A minibinder for a DinB-like protein, one side chain at a time

Our target is a DinB-like domain-containing protein from Flavobacteriaceae, possibly a single domain of it: MNKLIDKLIESFEGTPWFGDALMIKLNMLDYKLVNETLVNSNNSIAIIVQHIINWRIFVLEKLEGNQFFDIEMNSKNDWTKITIQNKKEWDELLNKLTSTQNKLIKTLKTQNNDKLLKNMVSGRTYNFEYLIEGIIQHDIYHLGQIGLLYAQLKQ

Our starting design is a helical minibinder of 82 residues: GHEEVLRQIAAIFNRLGKVYKKSGEEYIRKAAAAINEKINDANIEYAESEPDSDEQEAALEALEGLRDELQDVLDDAEEALQ

The site centres on a target helix running through Gln137, Ile140, Tyr141, Gly144, Leu148 and Gln152, beside a loop carrying Trp17 and Phe18. The binder's first helix lies along this surface, and its second also reaches Tyr141. Every structure here is a model, and each effect on binding comes from computation, not experiment. We compare each mutant with the reference, the best design so far, and mutations always belong to the binder.

We begin with L6I, and the binder is predicted to bind far worse. Leu6, on the first helix, rests against the target's Gln137 and Tyr141. Isoleucine branches closer to the backbone and may fit less easily, but this mutant's position on the target is too uncertain for us to read its contacts.

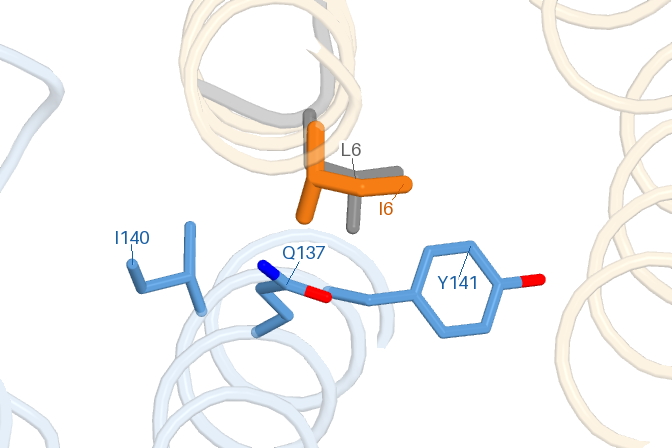
L6I with the target's Gln137, Ile140 and Tyr141; in the close-ups, the old side chain is gray, the new one orange and the target's residues blue. Here and below, any dashes link polar atoms that lie close in one sampled model; the discussion ignores those that don't recur across predictions.

Following Y20F, the target should be bound better. Tyr20, farther along the first helix, touches the target's Ala151, Gln152 and Gln155, with a backbone hydrogen bond to Gln155. Phenylalanine keeps Gln152 and meets Leu148, while the binder's Glu48 picks up the target's Met73. Without its hydroxyl, the ring may settle more comfortably against the nonpolar leucine. This mutant becomes the reference.

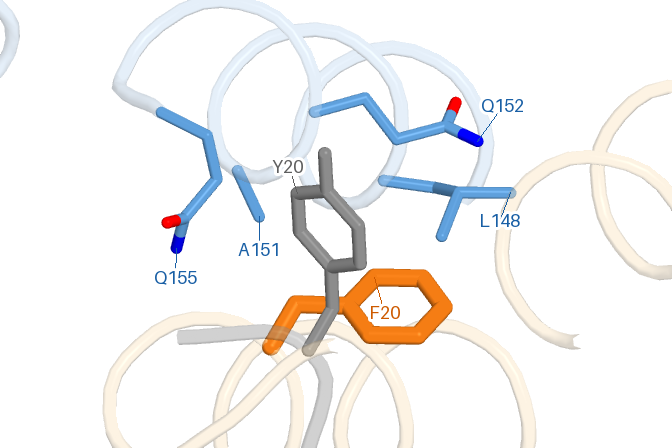
Y20F with the target's Leu148, Ala151, Gln152 and Gln155.

When L6I is applied to this new reference, binding is expected to weaken. Isoleucine keeps the target's Tyr141 but trades Gln137 for Ile140. Some contacts appear elsewhere, while the binder's Asn36 loses its hydrogen bond to Tyr141. Since both residues are equally large and greasy, shape is the likely problem.

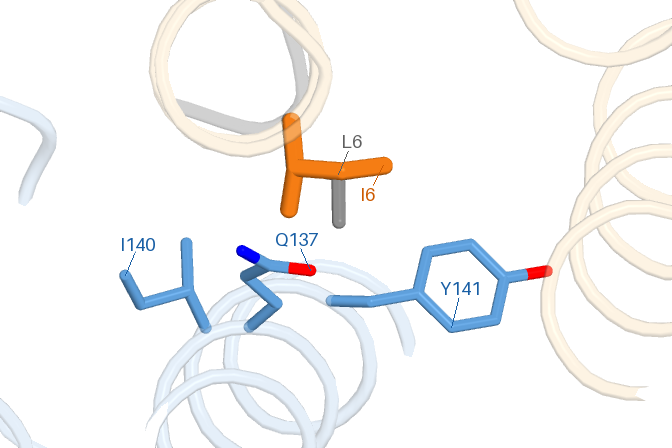
L6I in the Phe20 background, with the target's Gln137, Ile140 and Tyr141.

As for F13L, the binder ends up binding worse in the prediction. Phe13, midway along the first helix, covers the target's Tyr141, Gly144, Gln145 and Leu148. Leucine reaches only Gly144 and Leu148, and the binder's Leu6 also lets go of Tyr141. Glycine leaves an open patch on the target helix, and leucine is probably too short to span it.

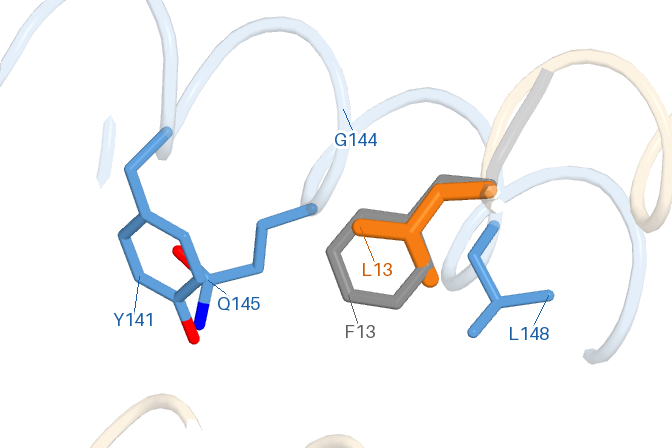
F13L with the target's Tyr141, Gly144, Gln145 and Leu148.

Following N36Q, the model has the target bound better. Asn36, on the second helix, hydrogen-bonds to the target's Tyr141. Glutamine, one carbon longer, gives up that bond and only grazes Leu38, Tyr141, Gln145, Leu148 and Gln152. Such light contacts do not explain the gain. We carry Gln36 forward alongside Phe20.

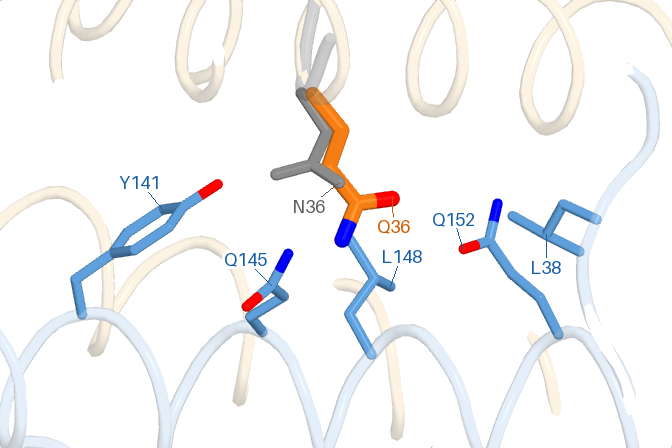
N36Q with the target's Leu38, Tyr141, Gln145, Leu148 and Gln152.

With N40D, predicted binding stays about the same. The binder's Asn40, one turn along, now hydrogen-bonds to the target's Tyr141 and Gln145. Aspartate keeps both bonds and also leans on the tyrosine. An oxygen that accepts hydrogen bonds seems sufficient, with or without a charge. We keep asparagine.

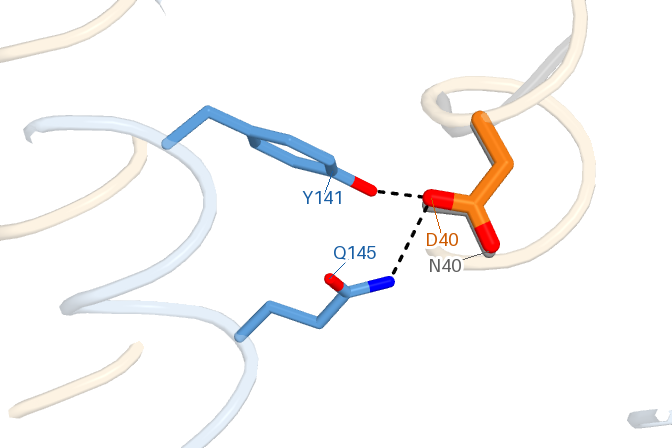
N40D with the target's Tyr141 and Gln145.

As for F13M, we get a binder predicted to bind better. Methionine, like leucine, gives up the target's Gln145, but it holds Tyr141 as well as Gly144 and Leu148. The binder's Leu16 and Gln36 also close onto Leu148, and its Glu37 gains a hydrogen bond to the target's Ser41. A long, flexible chain may span the patch while letting its neighbours come nearer than a rigid ring does. Met13 joins the reference.

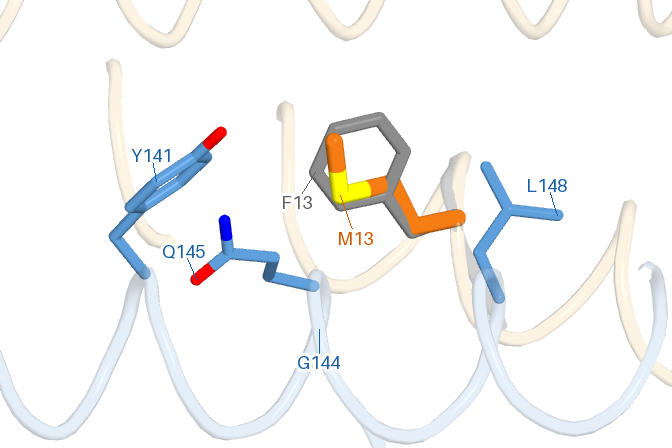
F13M with the target's Tyr141, Gly144, Gln145 and Leu148.

Following A10G, the target is expected to be bound far worse. Ala10, on the first helix, tucks its methyl against the target's Phe18 and Ile140. With glycine the binder shifts, and position 10 merely brushes Gly123. The binder's His2 loses the target's Gln137, and its Glu3 loses a salt bridge to Lys7. Glycine removes a snug nonpolar contact and tends to loosen helices, and either could matter.

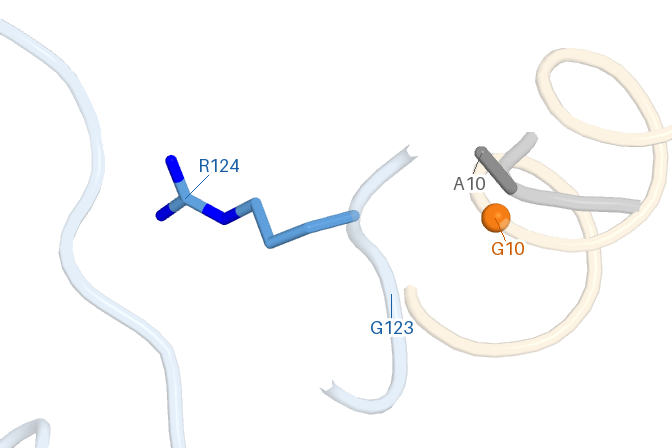
A10G with the target's Gly123 and Arg124, the old binder laid onto the new pose.

When N14I is applied, binding should weaken greatly. Asn14, on the first helix, sits against Gly19 in the target's loop. Isoleucine meets Phe18 and Gly144 instead, while the binder's Glu37 loses Ser41 and its Asn43 loses Tyr141. The branched, nonpolar side chain may wedge the partners apart enough to disturb the second helix.

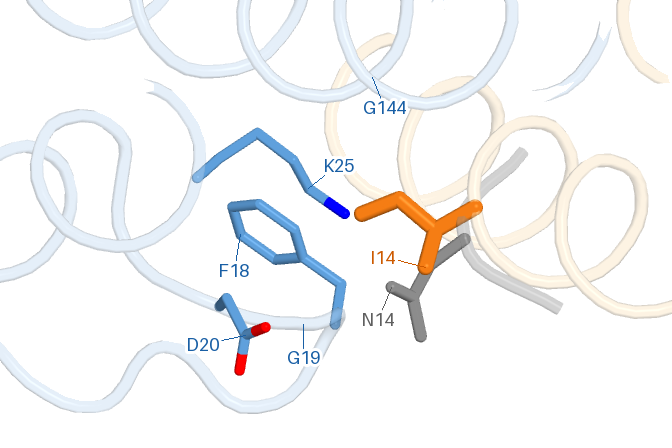
N14I with the target's Phe18, Gly19, Asp20, Lys25 and Gly144.

As for I39F, the computed binding is much as before. Ile39, on the second helix, lies against the target's Tyr141, whereas phenylalanine meets Met120, with the binder docked differently. We therefore cannot say that the original site accepts a ring, and we keep isoleucine.

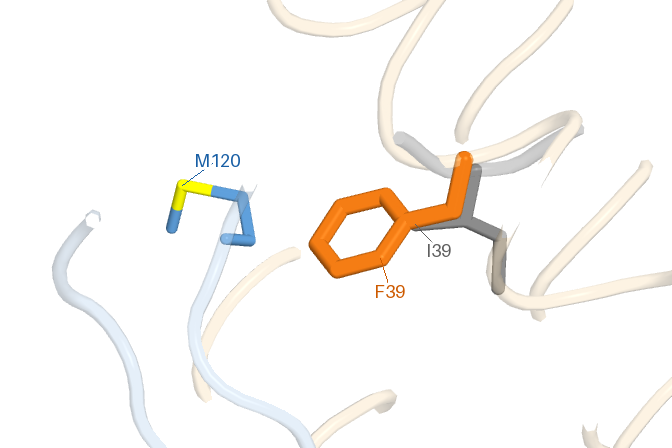
I39F with the target's Met120, the old binder laid onto the new pose.

Following Q36F, the target is predicted to be bound worse. Gln36 rests on the target's Leu148, but phenylalanine turns up against Met120 and Ser122 in a different binding arrangement. The ring may be too bulky for the original space, though the move makes that hard to judge.

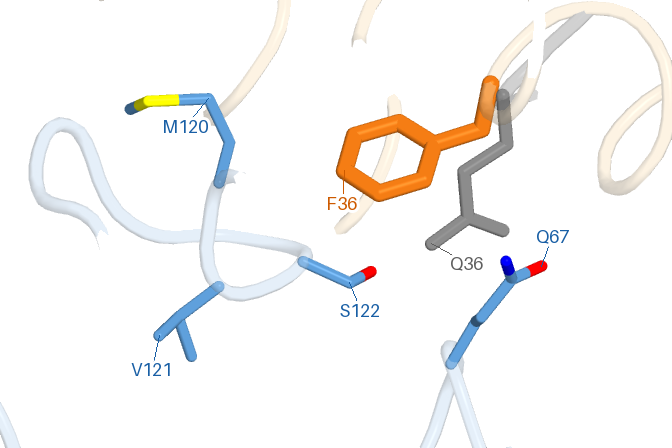
Q36F with the target's Gln67, Met120, Val121 and Ser122, the old binder laid onto the new pose.

When N40I is applied, we expect much weaker binding. Isoleucine still touches the target's Tyr141 but cannot make asparagine's hydrogen bond to it, and the binder's Asn43 loses that tyrosine too. Taken with aspartate, this suggests that position 40 needs a polar partner for the tyrosine's hydroxyl.

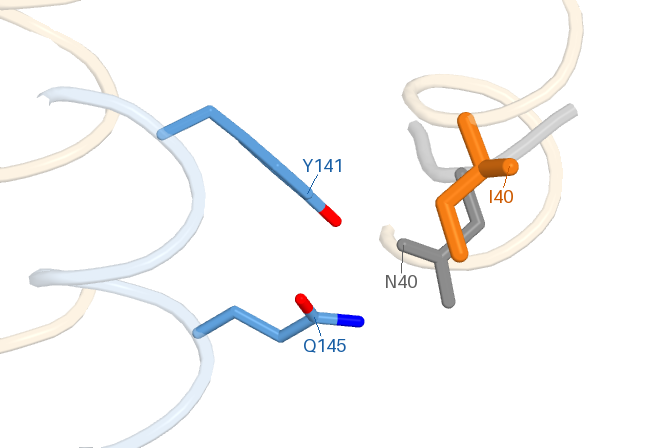
N40I with the target's Tyr141 and Gln145.

As for E4L, the binder comes out worse in predicted binding. Glu4, near the start of the first helix, only skims the target's Trp17, and leucine finds no lasting partner. The binder's Arg7 actually gains a salt bridge to the target's Glu10, so the contacts leave the loss unexplained. An exposed greasy side chain may simply be a poor replacement for a charged one.

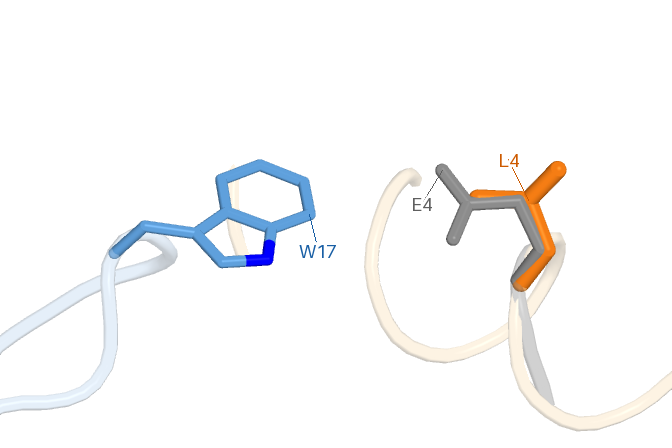
E4L with the target's Trp17.

Following L6Y, the target should be bound about as well as by the reference. Tyrosine keeps both of leucine's target partners, Gln137 and Tyr141. The binder's His2 loses Gln137, while gains elsewhere include a hydrogen bond from its Asn43 to the target's His138. There seems to be room here, so isoleucine's difficulty is more plausibly its branching. Leucine stays.

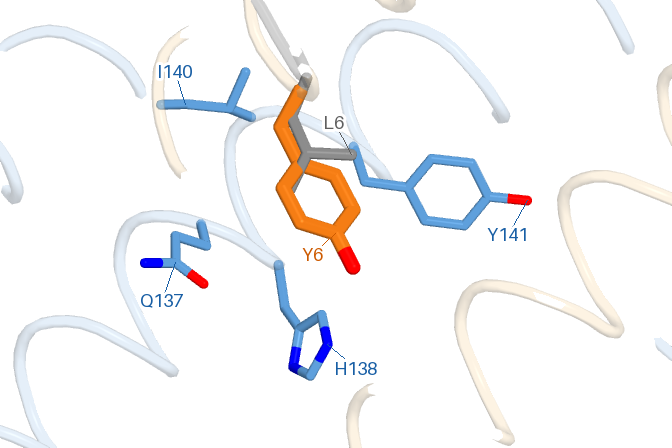
L6Y with the target's Gln137, His138, Ile140 and Tyr141.

With R7E, modelled binding is essentially unchanged. The binder's Arg7, on the first helix, lies across the target's Trp17, Phe18 and Ile140, close to the like charge of Lys7. Reversing the charge could relieve that repulsion, but the binder docks differently, with glutamate against Thr125. We learn little about the charge pair and keep arginine.

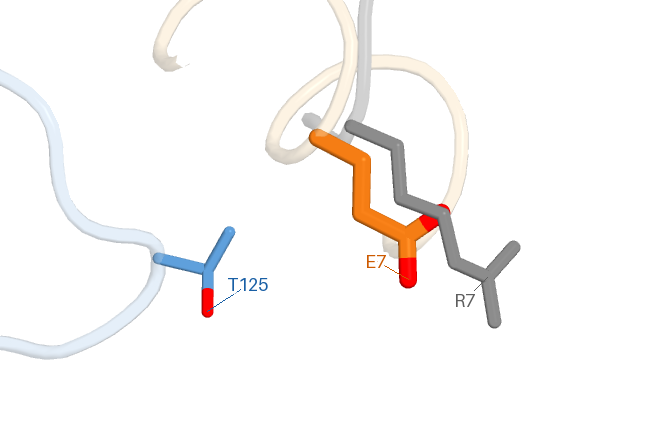
R7E with the target's Thr125, the old binder laid onto the new pose.

As for Q36L, the prediction is far worse binding. Leucine touches the target's Leu148 just as glutamine does, yet the binder's Glu37 loses Ser41 and its Asn43 loses Tyr141. Since glutamine outperforms asparagine, phenylalanine and leucine, this position may need both reach and a slender, polar end.

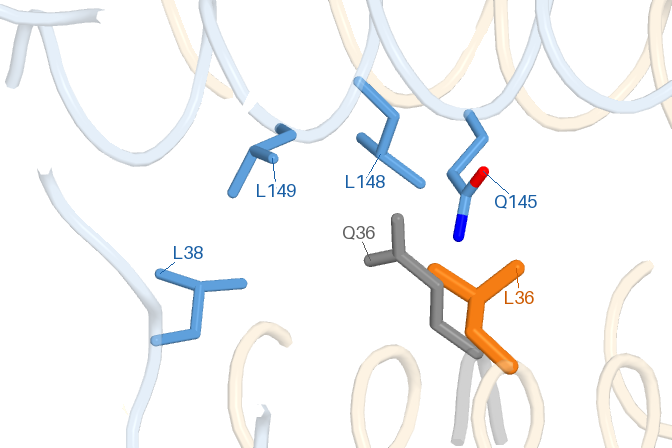
Q36L with the target's Leu38, Gln145, Leu148 and Leu149.

Following L16K, the target is predicted to be bound far worse. Leu16, on the first helix, shares the target's Leu148 with Met13, Phe20 and Gln36. Lysine makes no stable contact, and the binder adopts another orientation. A charge is probably unwelcome in this largely nonpolar cluster.

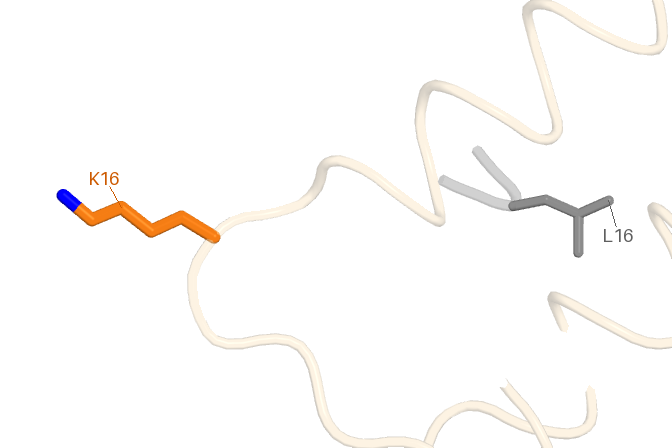
L16K, with the old binder laid onto the new pose and no target residue near enough to draw.

When I44F is applied, binding should stay roughly level. Ile44, on the second helix, scarcely reaches the target's Asn74. Phenylalanine rests on both Met73 and Asn74, but the binder's Glu48 loses Met73 and its Asn43 loses Tyr141. The gains and losses may cancel, and we keep isoleucine.

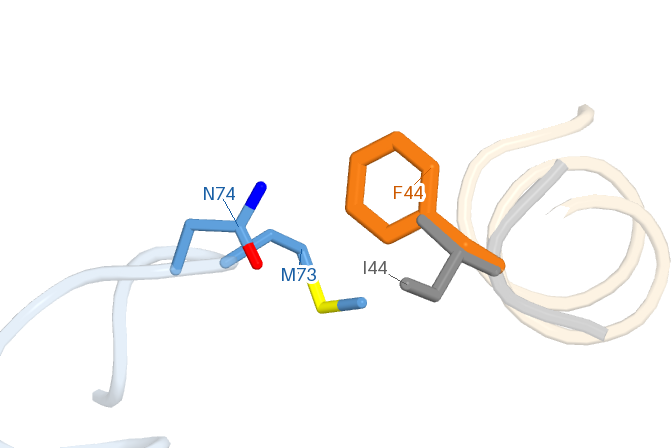
I44F with the target's Met73 and Asn74.

The best design therefore carries Y20F, N36Q and F13M, and it is predicted to bind far better than the start, with a confidently modelled interface: GHEEVLRQIAAIMNRLGKVFKKSGEEYIRKAAAAIQEKINDANIEYAESEPDSDEQEAALEALEGLRDELQDVLDDAEEALQ

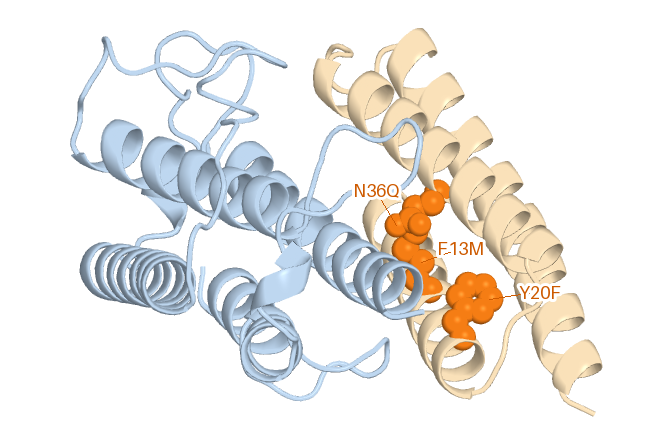
The whole final complex, with the target in pale blue, the binder in pale orange and the side chains that differ from the start as orange spheres.

So what does this target want? Along the binder's first helix, the predictions favor well-fitted nonpolar side chains: leucine, or equally tyrosine, at 6 against the target's Gln137 and Tyr141, alanine at 10 against Phe18 and Ile140, and flexible methionine at 13 across Gly144. Leucine at 16 and phenylalanine at 20 gather around the target's Leu148.

They favor polar residues beside that strip: asparagine at 14 by the target's loop, glutamine at 36 beside Leu148, and asparagine or aspartate at 40 to hydrogen-bond with Tyr141. Glutamate is preferred to leucine at the outlying position 4.

They argue against isoleucine at 6, 14 or 40, glycine at 10, leucine at 13, lysine at 16, and leucine or phenylalanine at 36. In these models, the target rewards a close nonpolar fit with polar partners alongside, and simply adding greasy surface does not improve predicted binding.